Researcher: A tryptophan sits on a strand of our target, the BAH domain of mouse origin recognition complex subunit 1.

The target sequence is: IHIKVGQFVLIQGEDNKKPYVAKLIELFQNGAEVPPKKCARVQWFVRFLEIPVSKRHLLGRSPPAQEIFWYDCSDWDNKINVETIIGPVQVVALAPEEVIPVDQKSEETLFVKLSWNKKDFAPLPPE

The starting minibinder is: VHELDVDEEPDIRERIRAALRLMFREARRRLRQGEEDDGDTVRRAFSQAQELADRLNREARAQ

Folding the sequences together gives this model.
């Protein structure tokens, strides 16, 4: 597959679970390995079900399955082997008041309105 | 770099994915036995999965 900076991708995750979602921030080769490995630095997103059950109430609503959250925390390693990438995914940023289209039956498009920082939901960071 | 092509070797990628699925299945089983916080255990499994993918790719290309 062909990938480029700024693209959103699905990354292989747990069996019987939806894949992880990330945005490609930087692409590089790790020259310390033989042969060199193709790597990406990423911006993580989390699905609602990846948020601890005890904290899900902080959102104040039940999000649709297509809603994901910008992960605004530095505790995840953001360097990945590009060979774990399954393929591209479309992610659309919406204002908090905008409605995610309910007529979409597929999970081909994901939507982001808010960030999650392990303590609360907040507006998306600038940029 | 701004762009990359992934996978000149589709068989290697599929072997990596299959191994990752097994690793995550085992991590999930251990979680249920210990009743631990899902977030930290899953994150550690993800880091181990990335390391496994690197090792499998290196071994395949060395042959």
């Amino acid at each position: 597959i062909h990938i480029k900076v700024g693209q959103f991708v699905l990354i292989q995750g747990e069996d019987n679970k939806k894949p992880y979602v990330a945005k490609l921030i930087e692409l590089f080769q790790n020259g310390a390995e033989v042969p060199p490995k193709k790597c990406a630095r990423v911006q993580w997103f989390v699905r609602f079900l990846e948020i601890p059950v005890s904290k899900r109430h902080l959102l104040g609503r039940s999000p649709p399955a297509q809603e994901i959250f910008w992960y605004d925390c530095s505790d995840w390693d953001n360097k990945i082997n590009v060979e774990t990438i399954i393929g591209p995914v479309q992610v659309v940023a919406l204002a908090p008041e905008e409605v995610i289209p309910v007529d979409q039956k597929s999970e081909e498009t994901l939507f982001v309105k808010l960030s999650w920082n392990k303590k609360d939901f907040a507006p998306l960071p600038p940029e | 770099v701004h762009e990359l092509d992934v996978d000149e070797e589709p068989d290697i990628r599929e072997r990596i994915r299959a191994a990752l699925r097994l690793m995550f299945r085992e991590a999930r089983r251990r979680l249920r036995q210990g009743e631990e916080d899902d977030g930290d255990t899953v994150r550690r499994a993800f880091s181990q999965a990335q390391e496994l993918a690197d090792r499998l790719n290196r071994e395949a290309r060395a042959q």

How should I read the comparisons?

Modeller: All structures and binding outcomes here are computed predictions, not measurements. Each mutant alters the binder and is compared with the baseline, the best design so far.

Researcher: What about Arg17→Lys with Phe24→Arg, in the first helix?

Modeller: The starting binder has no reliable placement, so its contacts are unknown. The mutant scores above it and becomes the baseline. Binder Lys17 rests against target Gln12 and Asp15, while Arg24 forms a salt bridge with target Glu14, despite the target's own Lys17 nearby. A positive charge plausibly suits this acidic loop, but neither change is isolated.

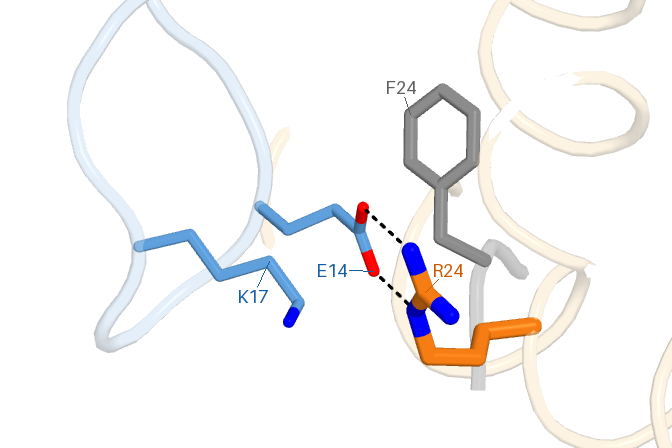
Phe24→Arg near target Glu14 and Lys17, with the old binder overlaid on the new pose, the old side chain gray, the new orange and target residues blue. Throughout, dashed lines are the polar contacts of just the one model drawn; some don't hold up in repeat predictions, and the text doesn't count them.

Researcher: And Gly39→Pro, in the second helix?

Modeller: The glycine has no consistent target contact. Proline outperforms it by a wide margin in silico and is kept. Its ring nestles against target Val46, Glu50 and Tyr71, while binder Glu36 and Asp40 gain hydrogen bonds to target Ser54 and Tyr71, respectively. Proline probably supplies nonpolar surface while stiffening the backbone.

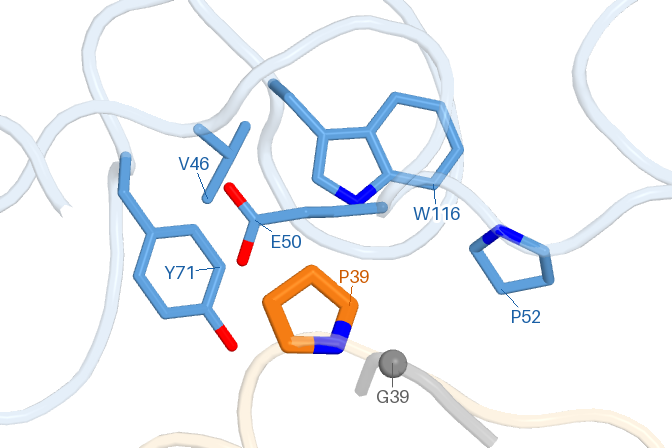
Gly39→Pro among target Val46, Glu50, Pro52, Tyr71 and Trp116, with the old binder overlaid on the new pose.

Researcher: How about Glu3→Ser, Leu4→Ser, Arg13→Tyr and Phe46→Gln together?

Modeller: In the binder's strand, Glu3 touches target His2 and Lys4, and Leu4 meets target Ile3, Leu27 and Lys38. In its helices, Arg13 contacts target Gln12 and Ile86, and Phe46 sits among target Ile11, Tyr20, Trp44, Ile80 and Thr84. The mutant ranks far worse, with no dependable pose. Lost hydrophobic packing is a likely cause, though this comparison cannot single out one change.

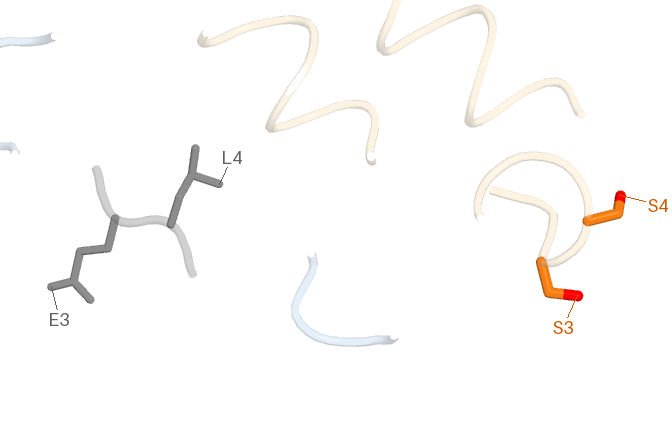
Leu4→Ser and Glu3→Ser, with the old binder overlaid on the new pose.

Researcher: What does Arg13→Ile do alone?

Modeller: Arg13 lies against target Gln12 and Ile86. The ranking hardly moves, so the baseline stays. Isoleucine leans on target Glu83 and Thr84 instead, apparently an even trade.

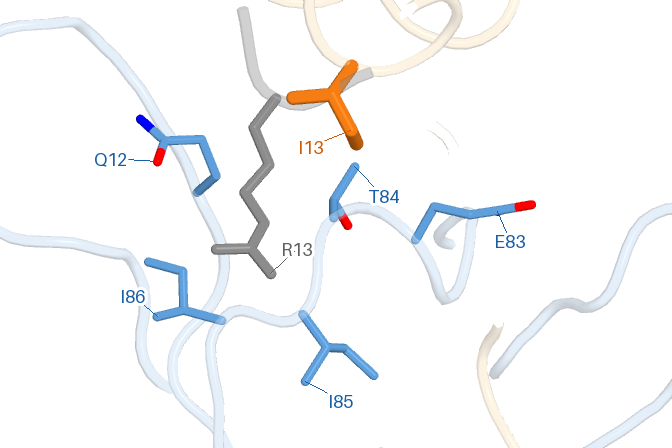
Arg13→Ile with target Gln12, Glu83, Thr84 and Ile86.

Researcher: And returning to arginine, with Lys17→Arg?

Modeller: The binder's lysine touches target Gln12 and Asp15. This mutant scores about level with the baseline and is not kept. Arginine adds a hydrogen bond to Gln12 and a salt bridge to Asp15, yet either positive side chain seems to serve.

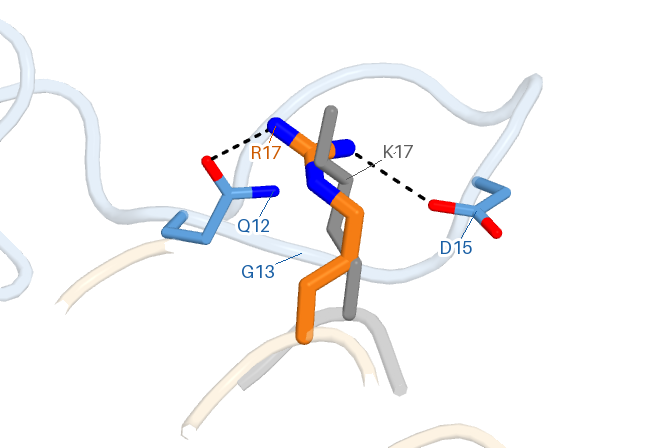
Lys17→Arg beside target Gln12, Gly13 and Asp15.

Researcher: What happens with Glu8→Arg, in the loop after the strand?

Modeller: Glu8 only grazes target Ile1. The modelled interaction is essentially unchanged, and the baseline holds. Arginine reaches target Glu83 and hydrogen-bonds to the backbone of Ile85 and Ile86. Those bonds may only repay the cost of shedding water.

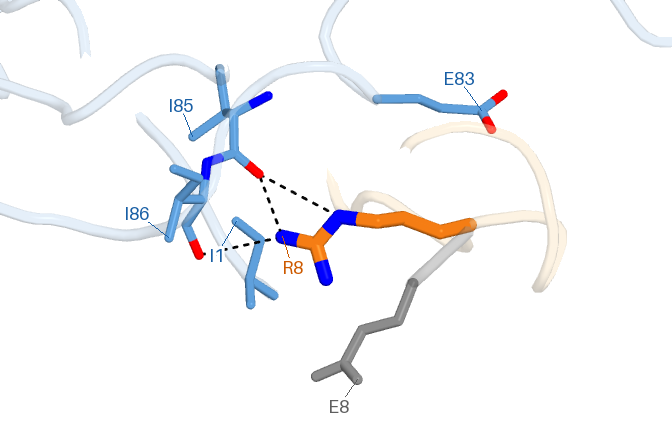
Glu8→Arg with target Ile1, Glu83, Ile85 and Ile86.

Researcher: What about Phe46→Gln by itself?

Modeller: The ring extends from the second helix into the target pocket of Ile11, Tyr20, Trp44, Ile80 and Thr84. Glutamine scores far below it, and the binder can no longer be placed with confidence. A flexible, polar amide is probably a poor substitute in these largely hydrophobic surroundings.

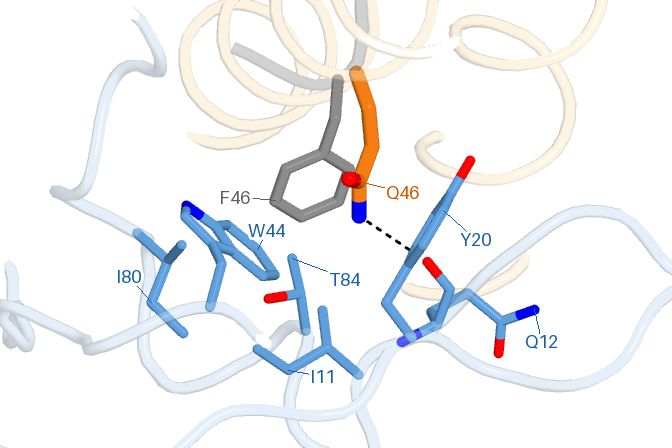
Phe46→Gln with target Ile11, Tyr20, Trp44, Ile80 and Thr84.

Researcher: And Ile16→Phe with Lys17→Arg, both in the first helix?

Modeller: Ile16 contacts target Gln12 and Thr84, and binder Lys17 contacts target Gln12 and Asp15. The pair is strongly disfavored by the calculation. Phenylalanine keeps the same partners and arginine bonds as before, but binder Val1 loses its backbone hydrogen bond to target Leu27. The local contacts do not explain so large a drop.

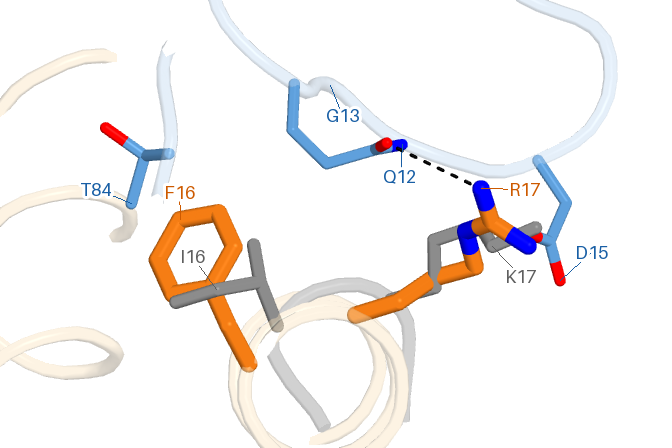
Lys17→Arg and Ile16→Phe near target Gln12, Gly13, Asp15 and Thr84.

Researcher: How does Asp5→Gln fare in the strand?

Modeller: Asp5 hydrogen-bonds to target His2 and, through its backbone, to target Lys38. The mutant ranks about the same and is set aside. Glutamine bonds to the backbone of target Ile1 instead of His2. The Lys38 bond survives, which may explain the tolerance.

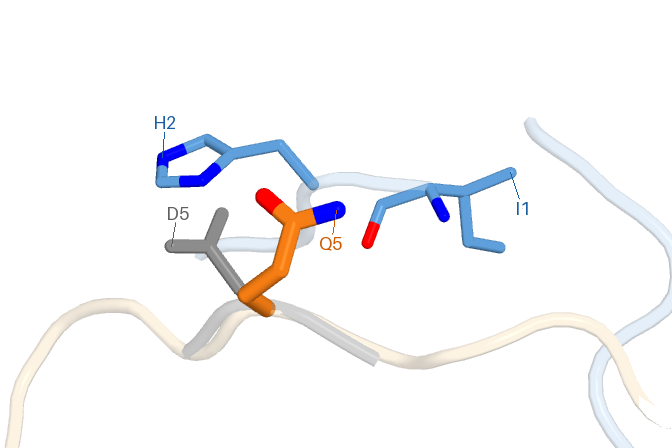
Asp5→Gln beside target Ile1 and His2.

Researcher: What about Asp5→Asn with Ile12→Lys?

Modeller: Asp5 has those same bonds, and Ile12, in the first helix, rests on target Glu83. This mutant underperforms in silico. Asparagine preserves the bonds, while lysine forms a salt bridge with Glu83 but comes close to target Lys37. Repulsion there could contribute, although the changes are not separated.

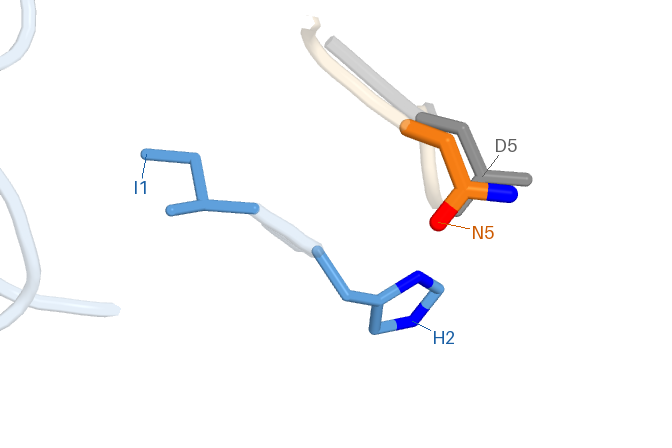
Asp5→Asn beside target Ile1 and His2.

Researcher: Suppose Asp7→Val, Glu8→Arg, Arg13→Ile and Lys17→Arg come together?

Modeller: In the binder's loop, Asp7 brushes target Glu83 and Glu8 brushes target Ile1. Binder Arg13 meets target Gln12 and Ile86, and binder Lys17 meets target Gln12 and Asp15. The modelled interaction gets stronger, and all four changes enter the baseline. Arg8 hydrogen-bonds to the target backbone at Glu83 and Ile85, Arg17 pairs with Asp15, and Val7 and Ile13 make only glancing contact. Three of these changes are neutral alone, so the gain could come from Val7 or from the combination.

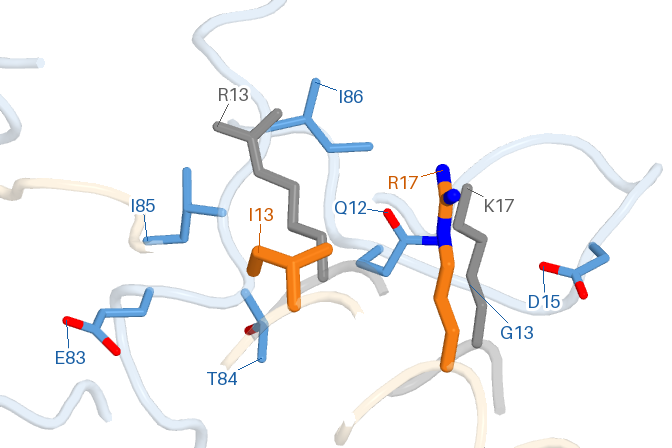
Arg13→Ile and Lys17→Arg with target Gln12, Asp15, Glu83, Thr84 and Ile86.

Researcher: From that baseline, what does Val7→Tyr do?

Modeller: Val7 scarcely reaches target Glu83. Tyrosine ranks far worse and leaves no trustworthy pose. The loop may not accommodate a bulky ring, but valine's sparse contact offers no clear explanation.

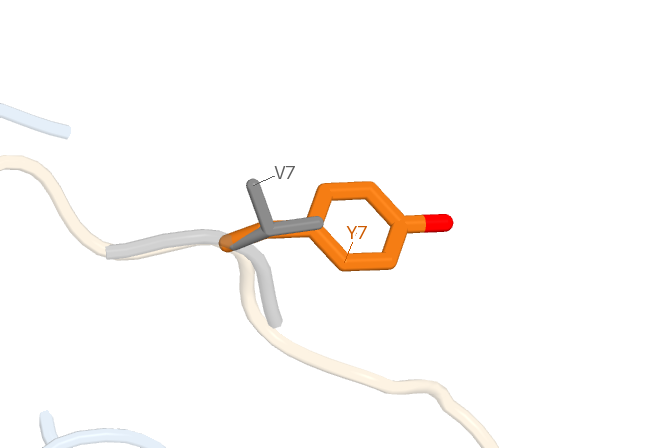
Val7→Tyr in the binder.

Researcher: And Leu4→Phe, Glu9→Asp, Ile12→Val and Arg17→Lys?

Modeller: Leu4 lies against target Ile3, Leu27, Gln29 and Lys38. Loop residue Glu9 sits near the like-charged target Glu83, which Ile12 touches, and Arg17 engages target Gln12 and Asp15. The calculation shows no real preference, so the baseline stays. Phe4 adds contact with target Phe28, Asp9 and Val12 only skim Glu83, and lysine retains the Asp15 salt bridge. Binder Val1 loses its hold on target Leu27, so gains and losses may cancel.

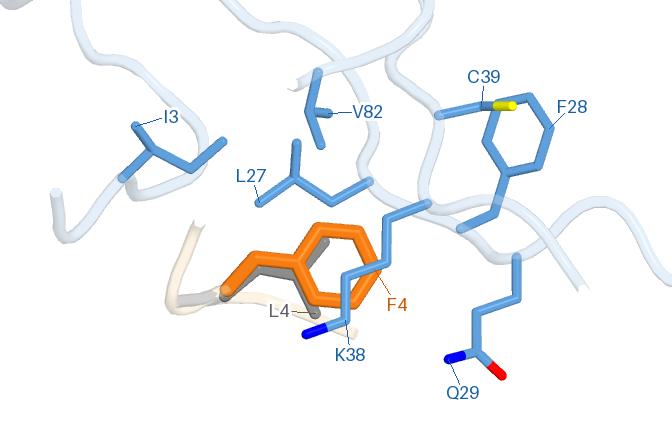
Leu4→Phe among target Ile3, Leu27, Phe28, Gln29 and Lys38.

Researcher: What about Phe46→Tyr?

Modeller: Phe46 occupies the pocket around target Trp44. With tyrosine, the modelled interaction gets much weaker. The ring keeps its neighbors, and the side chain hydrogen-bonds to target Thr84 and the Gln12 backbone, while binder Arg17 loses its salt bridge. Burying a hydroxyl may cost more than those bonds return, consistent with the glutamine result.

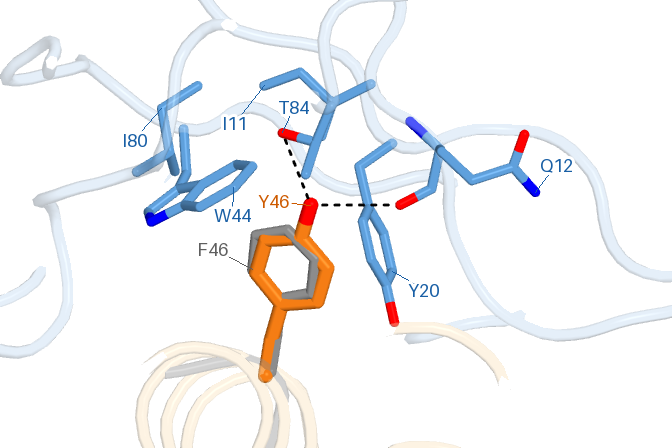
Phe46→Tyr with target Ile11, Gln12, Tyr20, Trp44, Ile80 and Thr84.

Researcher: How do His2→Leu and Ile13→Tyr fare together?

Modeller: Binder His2, just before the strand, pairs backbones with target Val5, and Ile13 lightly touches target Gln12, Glu83 and Thr84. The mutant scores below the baseline. Leucine preserves the pairing, and tyrosine settles against Gln12 and Thr84, while binder Ile12 loses contact with Glu83 and Arg17 with Gln12. The ring might displace its neighbors, but either change could be responsible.

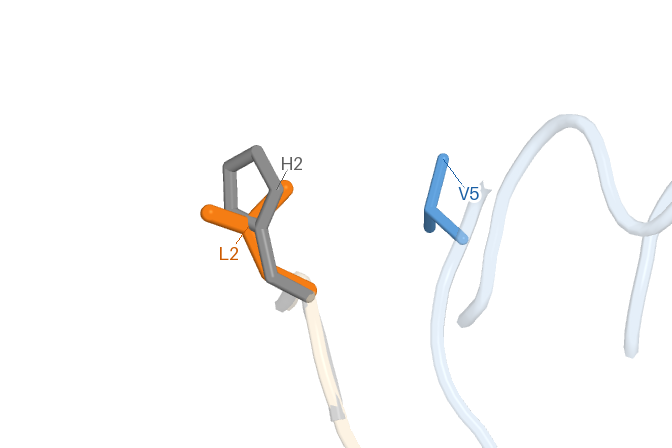
His2→Leu beside target Val5.

Researcher: And Arg43→Thr, in the second helix?

Modeller: Arg43 lies along target Tyr20 and Trp44, hydrogen-bonds to the backbone of target Phe45 and forms a salt bridge with target Glu50. Threonine underperforms heavily in silico, with no reliable placement. It presumably lacks both the reach and the charge for those contacts.

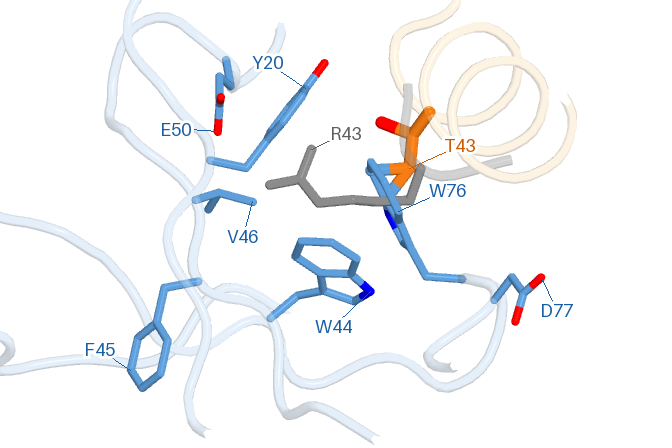
Arg43→Thr with target Tyr20, Trp44, Phe45 and Glu50.

Researcher: What about Asp40→Tyr with Arg44→Tyr, in the same helix?

Modeller: Asp40 hydrogen-bonds to target Tyr71 and forms a salt bridge with target Lys118, while binder Arg44 touches target Asp77. The mutant ranks far worse. Tyr40 keeps the backbone bond to Tyr71 and meets target Trp76, but the side-chain bond and salt bridge disappear. Tyr44 finds no lasting partner. Lost charge complementarity is a plausible reason, at either position or both.

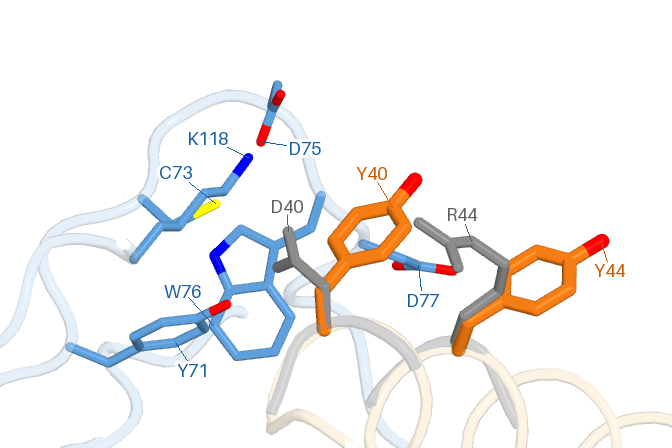
Asp40→Tyr and Arg44→Tyr near target Tyr71, Trp76, Asp77 and Lys118.

Researcher: What does Ile16→Phe do on this baseline?

Modeller: Here Ile16 touches target Thr84. The change is favored by the calculation and is kept. Phenylalanine spans target Gln12 and Thr84, and binder Arg8 gains a hydrogen bond to Gln12. The earlier, strongly disfavored mutant also has Phe16 and Arg17, differing only at binder positions 7, 8 and 13. The ring's value therefore seems to depend on those residues, perhaps because Arg13 competes for room near Gln12.

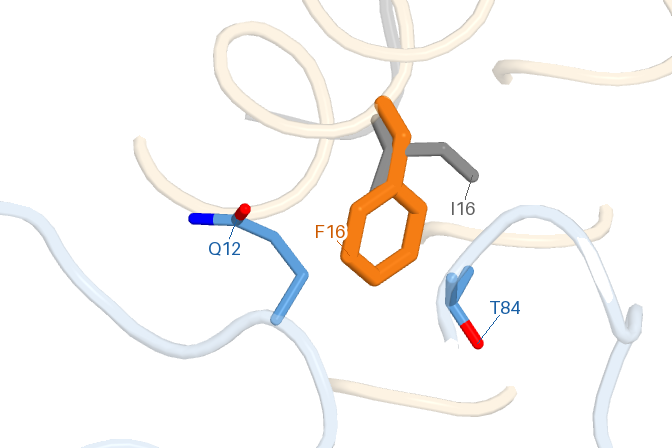
Ile16→Phe beside target Gln12 and Thr84.

Researcher: Which design ranks best overall?

Modeller: That one, far above the start in the predictions. It carries Asp7→Val, Glu8→Arg, Arg13→Ile, Ile16→Phe, Phe24→Arg and Gly39→Pro, with position 17 back at arginine.

Its sequence is: VHELDVVREPDIIERFRAALRLMRREARRRLRQGEEDDPDTVRRAFSQAQELADRLNREARAQ

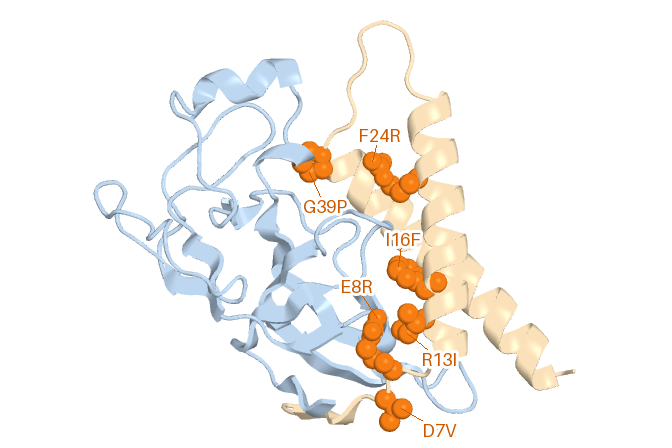
The whole final complex, with the target pale blue, the binder pale orange and side chains that differ from the start as orange spheres.

Researcher: So what does this target want from a binder?

Modeller: The predictions favor a helix presenting a nonpolar aromatic ring, Phe46, to the pocket around target Trp44, and a long positive side chain, Arg43, to target Glu50. They also favor a rigid Pro39 against target Val46 and Tyr71. Single changes support all three, as well as Phe16 when the binder has Val7, Arg8 and Ile13.

Other preferences rest on contacts and grouped changes. Positive side chains at binder positions 17 and 24 complement target Asp15 and Glu14, and acidic Asp40 complements target Lys118. The binder's opening residues pair backbones with the target's first strand, with a hydrophobic side chain at binder position 4 and some freedom among polar ones at 5.

The calculations argue against polar groups at binder position 46, a short neutral residue at 43 and a bulky ring at 7. Extra hydrogen bonds do not guarantee stronger predicted binding, and each side chain is best judged together with its neighbors.